Target sequence, a TF-B3 domain-containing protein from Morella rubra: MAEAVNMNLAWGATEKVAGLADNRIYSLGLGHQCPRCLDTPNVKSGPEYLLLEKKLCDNDITESHGIYIRKEDEPKVPKANFPFFDESMQLKAMQFHRGDKYYLRGKGWKKFAREKMLDIGDTVKIFALRCQSCEEIRGCMIKAYKKVNALTFDVHG

Starting binder, an 87-residue minibinder: QSITEDEAYTFLMKLQNAASDDPEARAALRWFHSRSKEQQLQILEIISGLKRKALSEAEESGDEEQIAAYRQALEQTAKNVRKVEAQ

Computed backbone of the complex, before any changes:
Amino acid sequence: MAEAVNMNLAWGATEKVAGLADNRIYSLGLGHQCPRCLDTPNVKSGPEYLLLEKKLCDNDITESHGIYIRKEDEPKVPKANFPFFDESMQLKAMQFHRGDKYYLRGKGWKKFAREKMLDIGDTVKIFALRCQSCEEIRGCMIKAYKKVNALTFDVHG
Amino acid sequence: QSITEDEAYTFLMKLQNAASDDPEARAALRWFHSRSKEQQLQILEIISGLKRKALSEAEESGDEEQIAAYRQALEQTAKNVRKVEAQ
């Protein structure tokens, strides 16, 4: 038997560490187990789990408690609310809001943006965290992408 | 007397992506140069800490482009520290 590919499993053979360029398995903890599968609280994510991405505008940064979701991206927003996590799997106090206009908002957005030094023109991507067994969405992950060279400056001018 | 994290963050954000003739960036640099050498080093250490935290998170997620971006940003901060120390 190919134990290197054992699902549970041979992480070295088929699962690539990344969460960025490759698929990855995460644990959501006991309170987030999939109720339908009665599985462990393991979820998958990676580049193919991208729900949407947003290049940040001024309003997302300066006056907002959240990110405005463009009309073209509204169909990509999950219909139910799920917990949000950062790349380190820390829970973030933010959520999709679905009215006449859609937003991703919450107290955690400003904190996240500050931690990542986000500014106009940087990008955030939101990925689904899907149950390892049944592929149902169980959470969302937010990831920040700084523009290359954005944080370089010379104190002499 | 001590530089706060908010002051250092504000300085960083005013210089981030600034055009060469941006008056707000020029004012931020004037503010920086009117600080003592000790305060200038405090500002740069706080900025370095923010960049190191972001780099650590990028390394954990394996995002090579972001790793490169934050490493470059840290190298520039180290260069700035050496410039201040040489004054």

The site centres on the target's Arg114 to Asp119, where a helix runs into a loop, and its C-terminal tail, Lys146 to Gly157. Here the target offers nonpolar Met117, Leu151, Phe153 and Val155, bordered by charged side chains and accessible backbone. Nothing here rests on measurement: every structure and outcome is predicted.

Each candidate edits the best binder so far, called the reference, and is compared with it.

## Candidate 1

The p.Asp6Ser variant's predicted binding underperforms the reference, which is the starting design. In binder helix 1, Asp6 forms a salt bridge with target Arg114. Ser6 instead lies against target Ala13, with the binder in a different pose. The charge pair may help orient the helix, a job neutral serine would do less well. Asp6 stays.

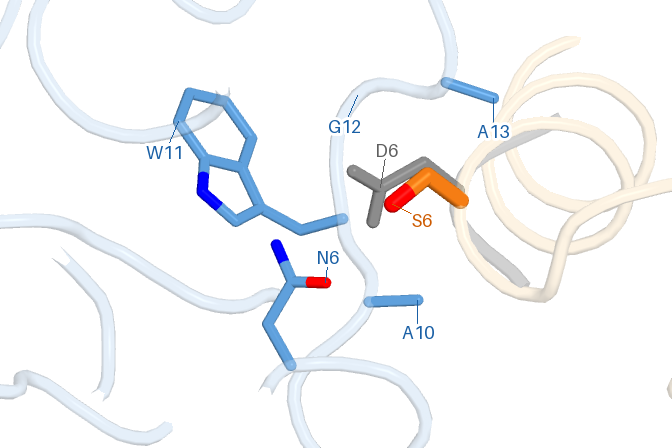
The p.Asp6Ser edit, with the old binder laid onto the new pose, shows the old side chain in gray, the new in orange and target residues, including Trp11 and Ala13, in blue. Throughout, dashed lines are the polar contacts of just the one model drawn; some don't hold up in repeat predictions, and the text doesn't count them.

## Candidate 2

The binder with p.Ala54Gly + p.Lys83Asp is predicted to fall far short of the reference. Binder Ala54, in helix 3, grazes target Met117, while Lys83, in helix 4, pairs with target Asp154 and rests against His156. The variant cannot be placed reliably. Glycine may loosen the helix and aspartate may repel target Asp154, but their effects cannot be separated. Neither is kept.

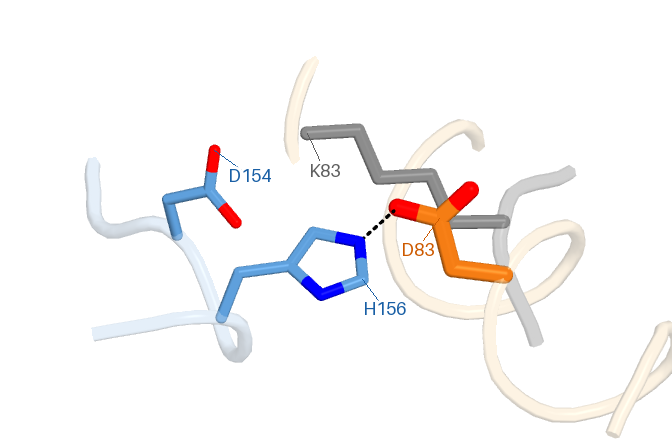
The p.Lys83Asp edit with target Asp154 and His156.

## Candidate 3

If the binder takes on p.Glu5Arg, its engagement is expected to be impaired. Glu5, in binder helix 1, only brushes target Arg114, and Arg5 makes no lasting contact. Binder Lys51 also loses its packing against target Met117. A positive charge near target Arg114 is plausibly unfavorable, and Glu5 stays.

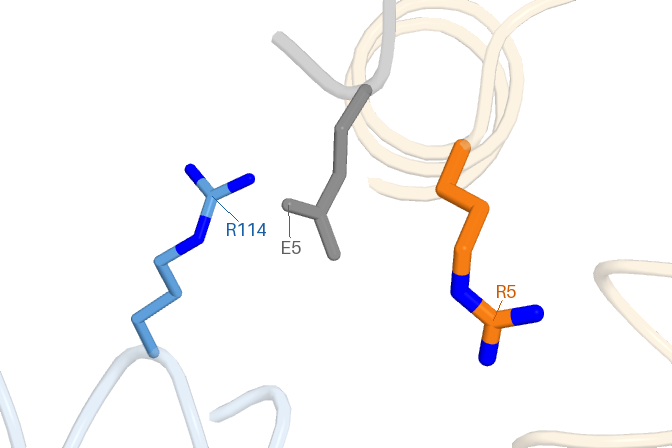
The p.Glu5Arg edit with target Arg114.

## Candidate 4

With p.Tyr9Arg included, the binder is predicted to underperform the reference by a wide margin. Tyr9, in binder helix 1, lies against target Arg114, whereas the variant has no dependable pose. An aromatic ring is a good partner for arginine, and replacing it with another positive charge probably trades packing for repulsion. The edit is dropped.

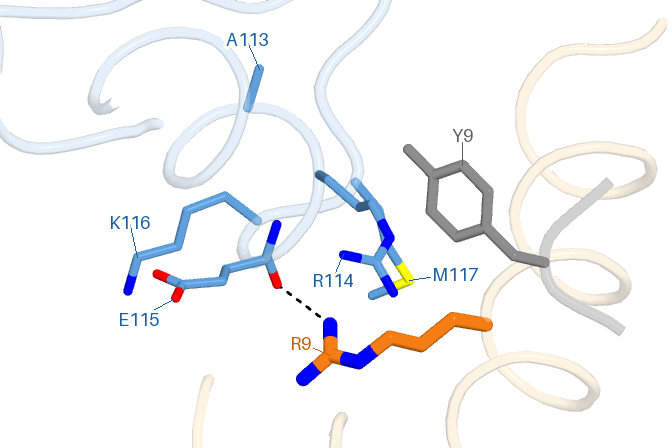
The p.Tyr9Arg edit with target Ala113 through Met117.

## Candidate 5

Relative to the reference, p.Gln16Met + p.Gly62Ile greatly weakens the modelled association. Both positions sit in binder loops. Gln16 hydrogen-bonds to target Lys146 and touches Ala150 and Leu151, while binder Gly62 has no consistent partner. The variant's placement is uncertain. Methionine is poorly suited to glutamine's hydrogen bonding, though either edit could be responsible. Both are dropped.

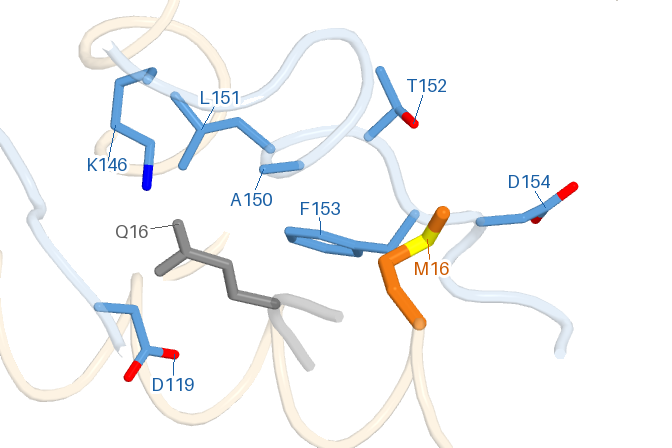
The p.Gln16Met edit, laid onto the earlier pose, with target residues including Lys146, Ala150 and Leu151.

## Candidate 6

Incorporating p.Leu12Lys + p.Glu57Asp sharply reduces predicted affinity. Leu12, in binder helix 1, nestles against target Met117 and Phe153, and Glu57, in binder helix 3, forms a salt bridge with target Lys116. No convincing pose emerges for the variant. Lysine would bring charge into a nonpolar patch, and the shorter aspartate might not reach its partner. Neither is kept.

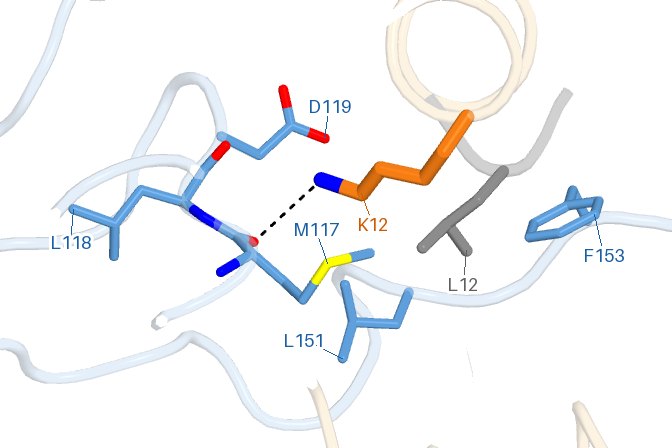
The p.Leu12Lys edit with target residues including Met117, Leu151 and Phe153.

## Candidate 7

The p.Gly62Ile variant's computed binding falls far below that of the reference. Binder Gly62 makes no stable target contact, yet replacing it leaves the pose unresolved, so contacts do not explain the result. The loop between binder helices 3 and 4 may need a backbone shape that branched isoleucine resists. This edit alone could account for candidate 5, leaving the effect of p.Gln16Met unknown. Gly62 stays.

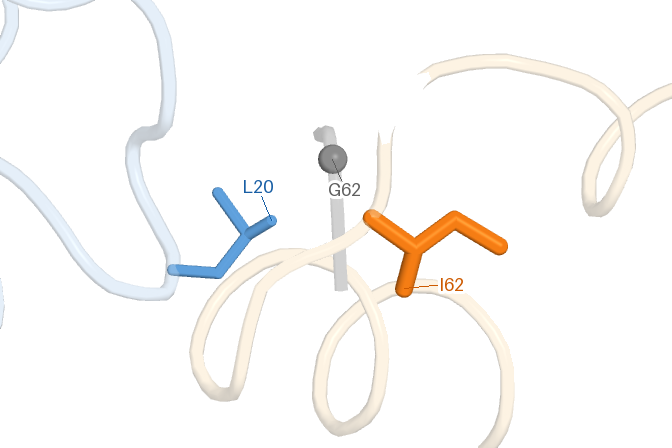
The p.Gly62Ile edit, laid onto the earlier pose, with target Leu20.

## Candidate 8

The binder with p.Lys51Arg + p.Gly62Ser is expected to underperform the reference badly. Lys51, in binder helix 3, lies against target Met117 and hydrogen-bonds to the backbone of target Leu151. Neither new residue can be located with confidence. Arginine keeps the charge but has a bulkier tip, and losing the loop glycine may again matter. Both edits are dropped.

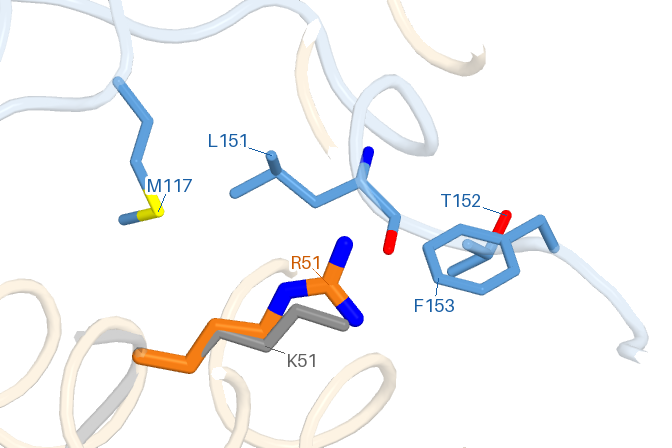
The p.Lys51Arg edit, laid onto the earlier pose, with target Met117 and Leu151 through Phe153.

## Candidate 9

If the binder takes on p.Tyr9Phe + p.Glu64Ile, its engagement is predicted to be enhanced. Binder Phe9 keeps the ring against target Arg114 and adds packing against Met117, which may suit a ring without a hydroxyl. Position 64, in binder helix 4, has no regular target contact before or after. The contacts point to Phe9, but neither edit is tested alone. Both enter the reference.

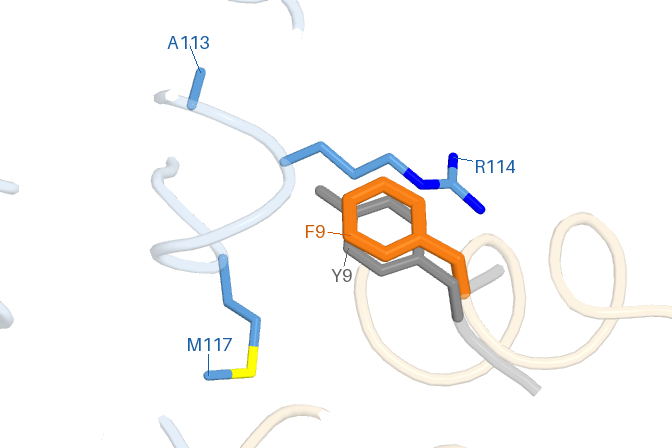
The p.Tyr9Phe edit with target Ala113, Arg114 and Met117.

## Candidate 10

With p.Leu12Phe + p.Leu15Val included, the binder is predicted to trail far behind the reference. In binder helix 1, Phe12 keeps target Met117 and Phe153 and adds Leu151, while binder Val15 still meets target Phe153. Elsewhere, binder Glu5, Asn17 and Ile47 gain contacts with target Arg114, Thr152 and Phe153, respectively.

However, binder Gln16 loses a hydrogen bond to the target's Met117 backbone, and binder Gln72 and Gln76 lose their packing against target Thr152 and Phe153. Resizing these side chains may shift the tail against helix 4, at a cost the new contacts do not repay. Both leucines stay.

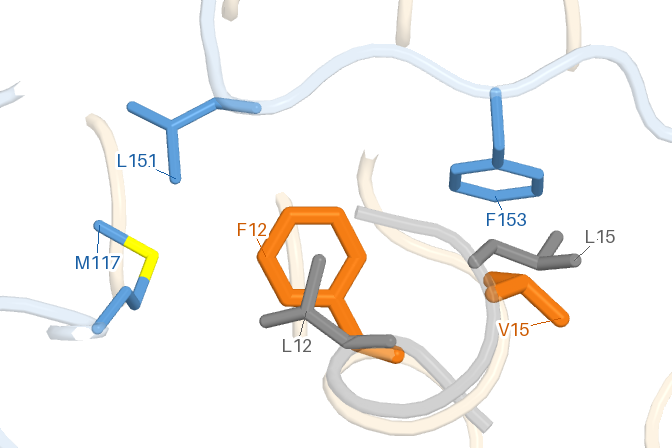
The p.Leu12Phe + p.Leu15Val edits with target Met117, Leu151 and Phe153.

## Candidate 11

Relative to the reference, p.Asn80Pro severely weakens the computed association. Asn80, in binder helix 4, hydrogen-bonds to the backbone of target Phe153 and Val155 and also leans on Val155. The variant finds no reliable pose. Proline cannot supply those bonds and may also distort the helix. Asn80 stays.

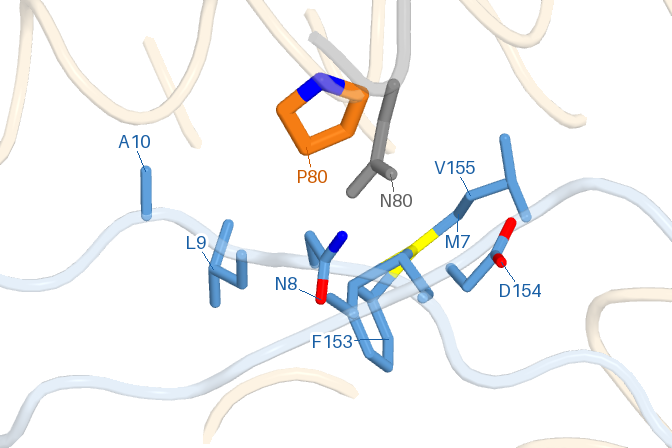
The p.Asn80Pro edit with target Met7 through Ala10 and Phe153 through Val155.

## Candidate 12

Incorporating p.Phe9Ala + p.Asn80Val greatly reduces expected affinity. Alanine removes the ring that meets target Arg114 and Met117, and valine removes the amide that holds the tail's backbone. No trustworthy pose remains. Either loss could suffice, and neither edit is kept.

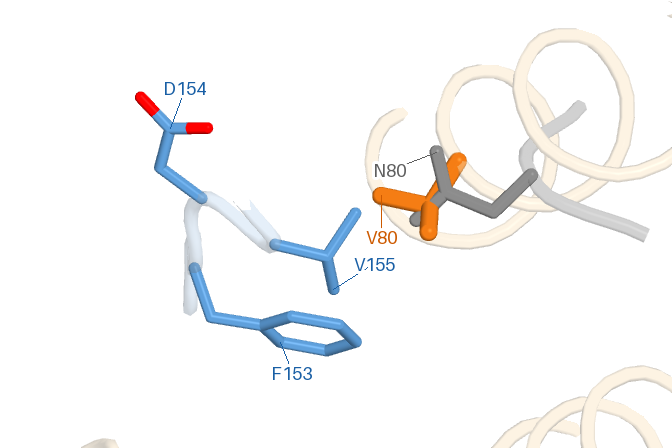
The p.Asn80Val edit with target Phe153, Asp154 and Val155.

## Candidate 13

The p.Glu57Pro variant's predicted binding outperforms the reference. In the reference, binder Glu57 pairs with target Lys116 but also sits near the target's acidic Asp86 and Glu115. Pro57 gives up that salt bridge and rests against target Glu87.

Binder Asp63 gains a hydrogen bond to target Tyr145, and binder Glu65 gains packing there plus a salt bridge with target Lys125. Binder Gln16, Asn17 and Leu50 lose packing against target Asp119, Ala150 and Met117, respectively. Relief of repulsion, a reshaping of helix 3, or both may explain the gain. Pro57 joins the reference.

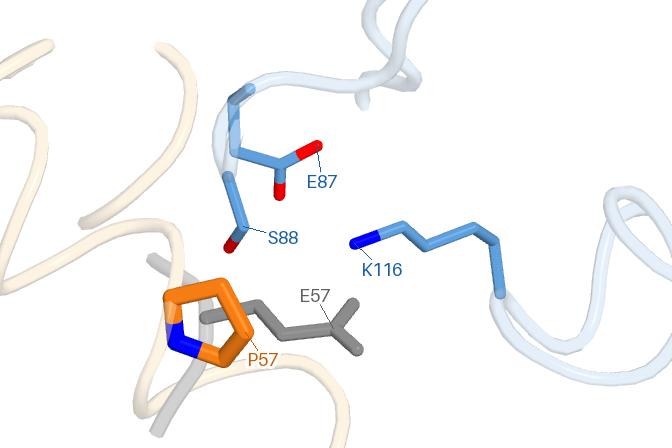
The p.Glu57Pro edit with target Glu87, Ser88 and Lys116.

## Candidate 14

The binder with p.Leu50Ile + p.Lys51Leu is predicted to fare far worse than the reference. In binder helix 3, Leu50 now only skims target Met117, while binder Lys51 lies against it. The variant has no well-defined pose. Isoleucine's branching may disturb the helix, or position 51 may prefer a polar tip, but the contacts do not settle this. Both edits are dropped.

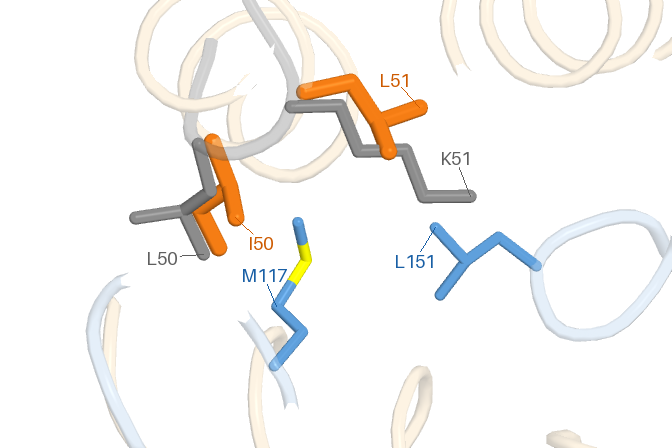
The p.Leu50Ile + p.Lys51Leu edits with target Met117 and Leu151.

## Candidate 15

If the binder takes on p.Phe32Leu + p.Lys51Glu, its engagement is expected to be enhanced. Leu32, in binder helix 2, preserves the contact with target Val155. Binder Glu51 meets target Met117 as lysine does, suggesting that this contact needs no positive charge. Binder Leu44 and Ile47 gain packing against target Phe153, and binder Asp63 against target Lys143, while binder Glu60 loses a backbone hydrogen bond to target Arg24. A closer fit around the tail may explain the gain, though neither edit is isolated. Both are carried forward.

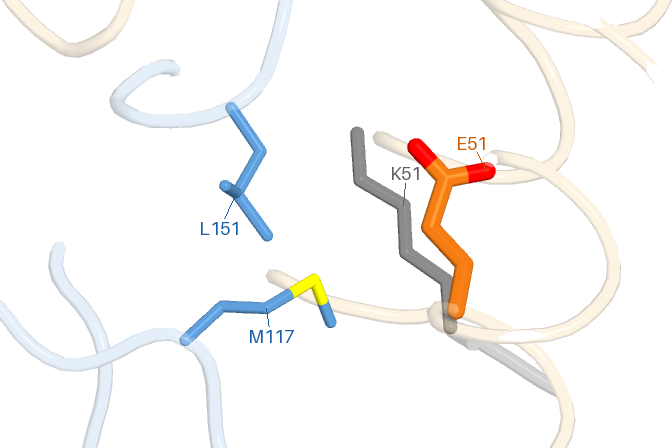
The p.Lys51Glu edit with target Met117 and Leu151.

## The resulting design

The best design carries p.Tyr9Phe + p.Phe32Leu + p.Lys51Glu + p.Glu57Pro + p.Glu64Ile. It is predicted to bind far better than the start, with a confidently modelled interface.

Final sequence: QSITEDEAFTFLMKLQNAASDDPEARAALRWLHSRSKEQQLQILEIISGLERKALSPAEESGDIEQIAAYRQALEQTAKNVRKVEAQ

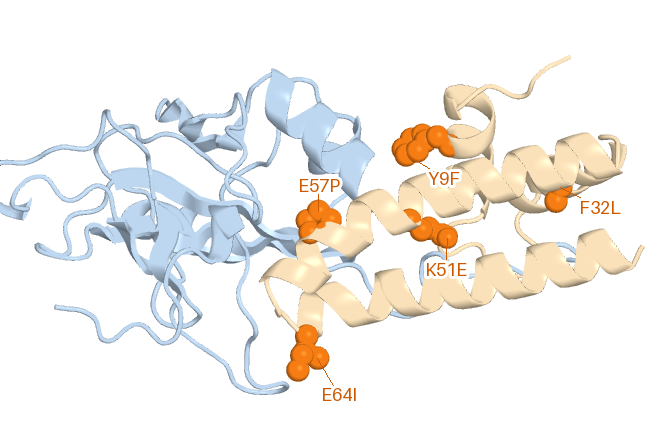
The whole final complex, with the target pale blue, the binder pale orange and side chains that differ from the start as orange spheres.

## What this target wants

The predictions favor fitted nonpolar packing around target Met117, Leu151, Phe153 and Val155, supplied by binder Phe9, Leu12, Leu15, Leu32, Leu44 and Ile47. They also favor keeping hydrogen-bonding side chains along the tail's backbone, especially the amide of binder Asn80.

Around this core, the preferred design matches charges: binder Glu5 and Asp6 face target Arg114, binder Asp63 and Glu65 face target Lys143 and Lys125, and binder Lys83 faces target Asp154. Proline is favored over glutamate at binder position 57, beside an acidic patch, and glutamate is accepted at 51, at least together with Leu32.

The predictions disfavor arginine at binder positions 5 and 9, serine at 6, proline at 80 and isoleucine in place of Gly62, even though that glycine makes no steady contact. Charging or resizing binder Leu12 and shortening Leu15 also look risky, although that evidence comes only from paired edits.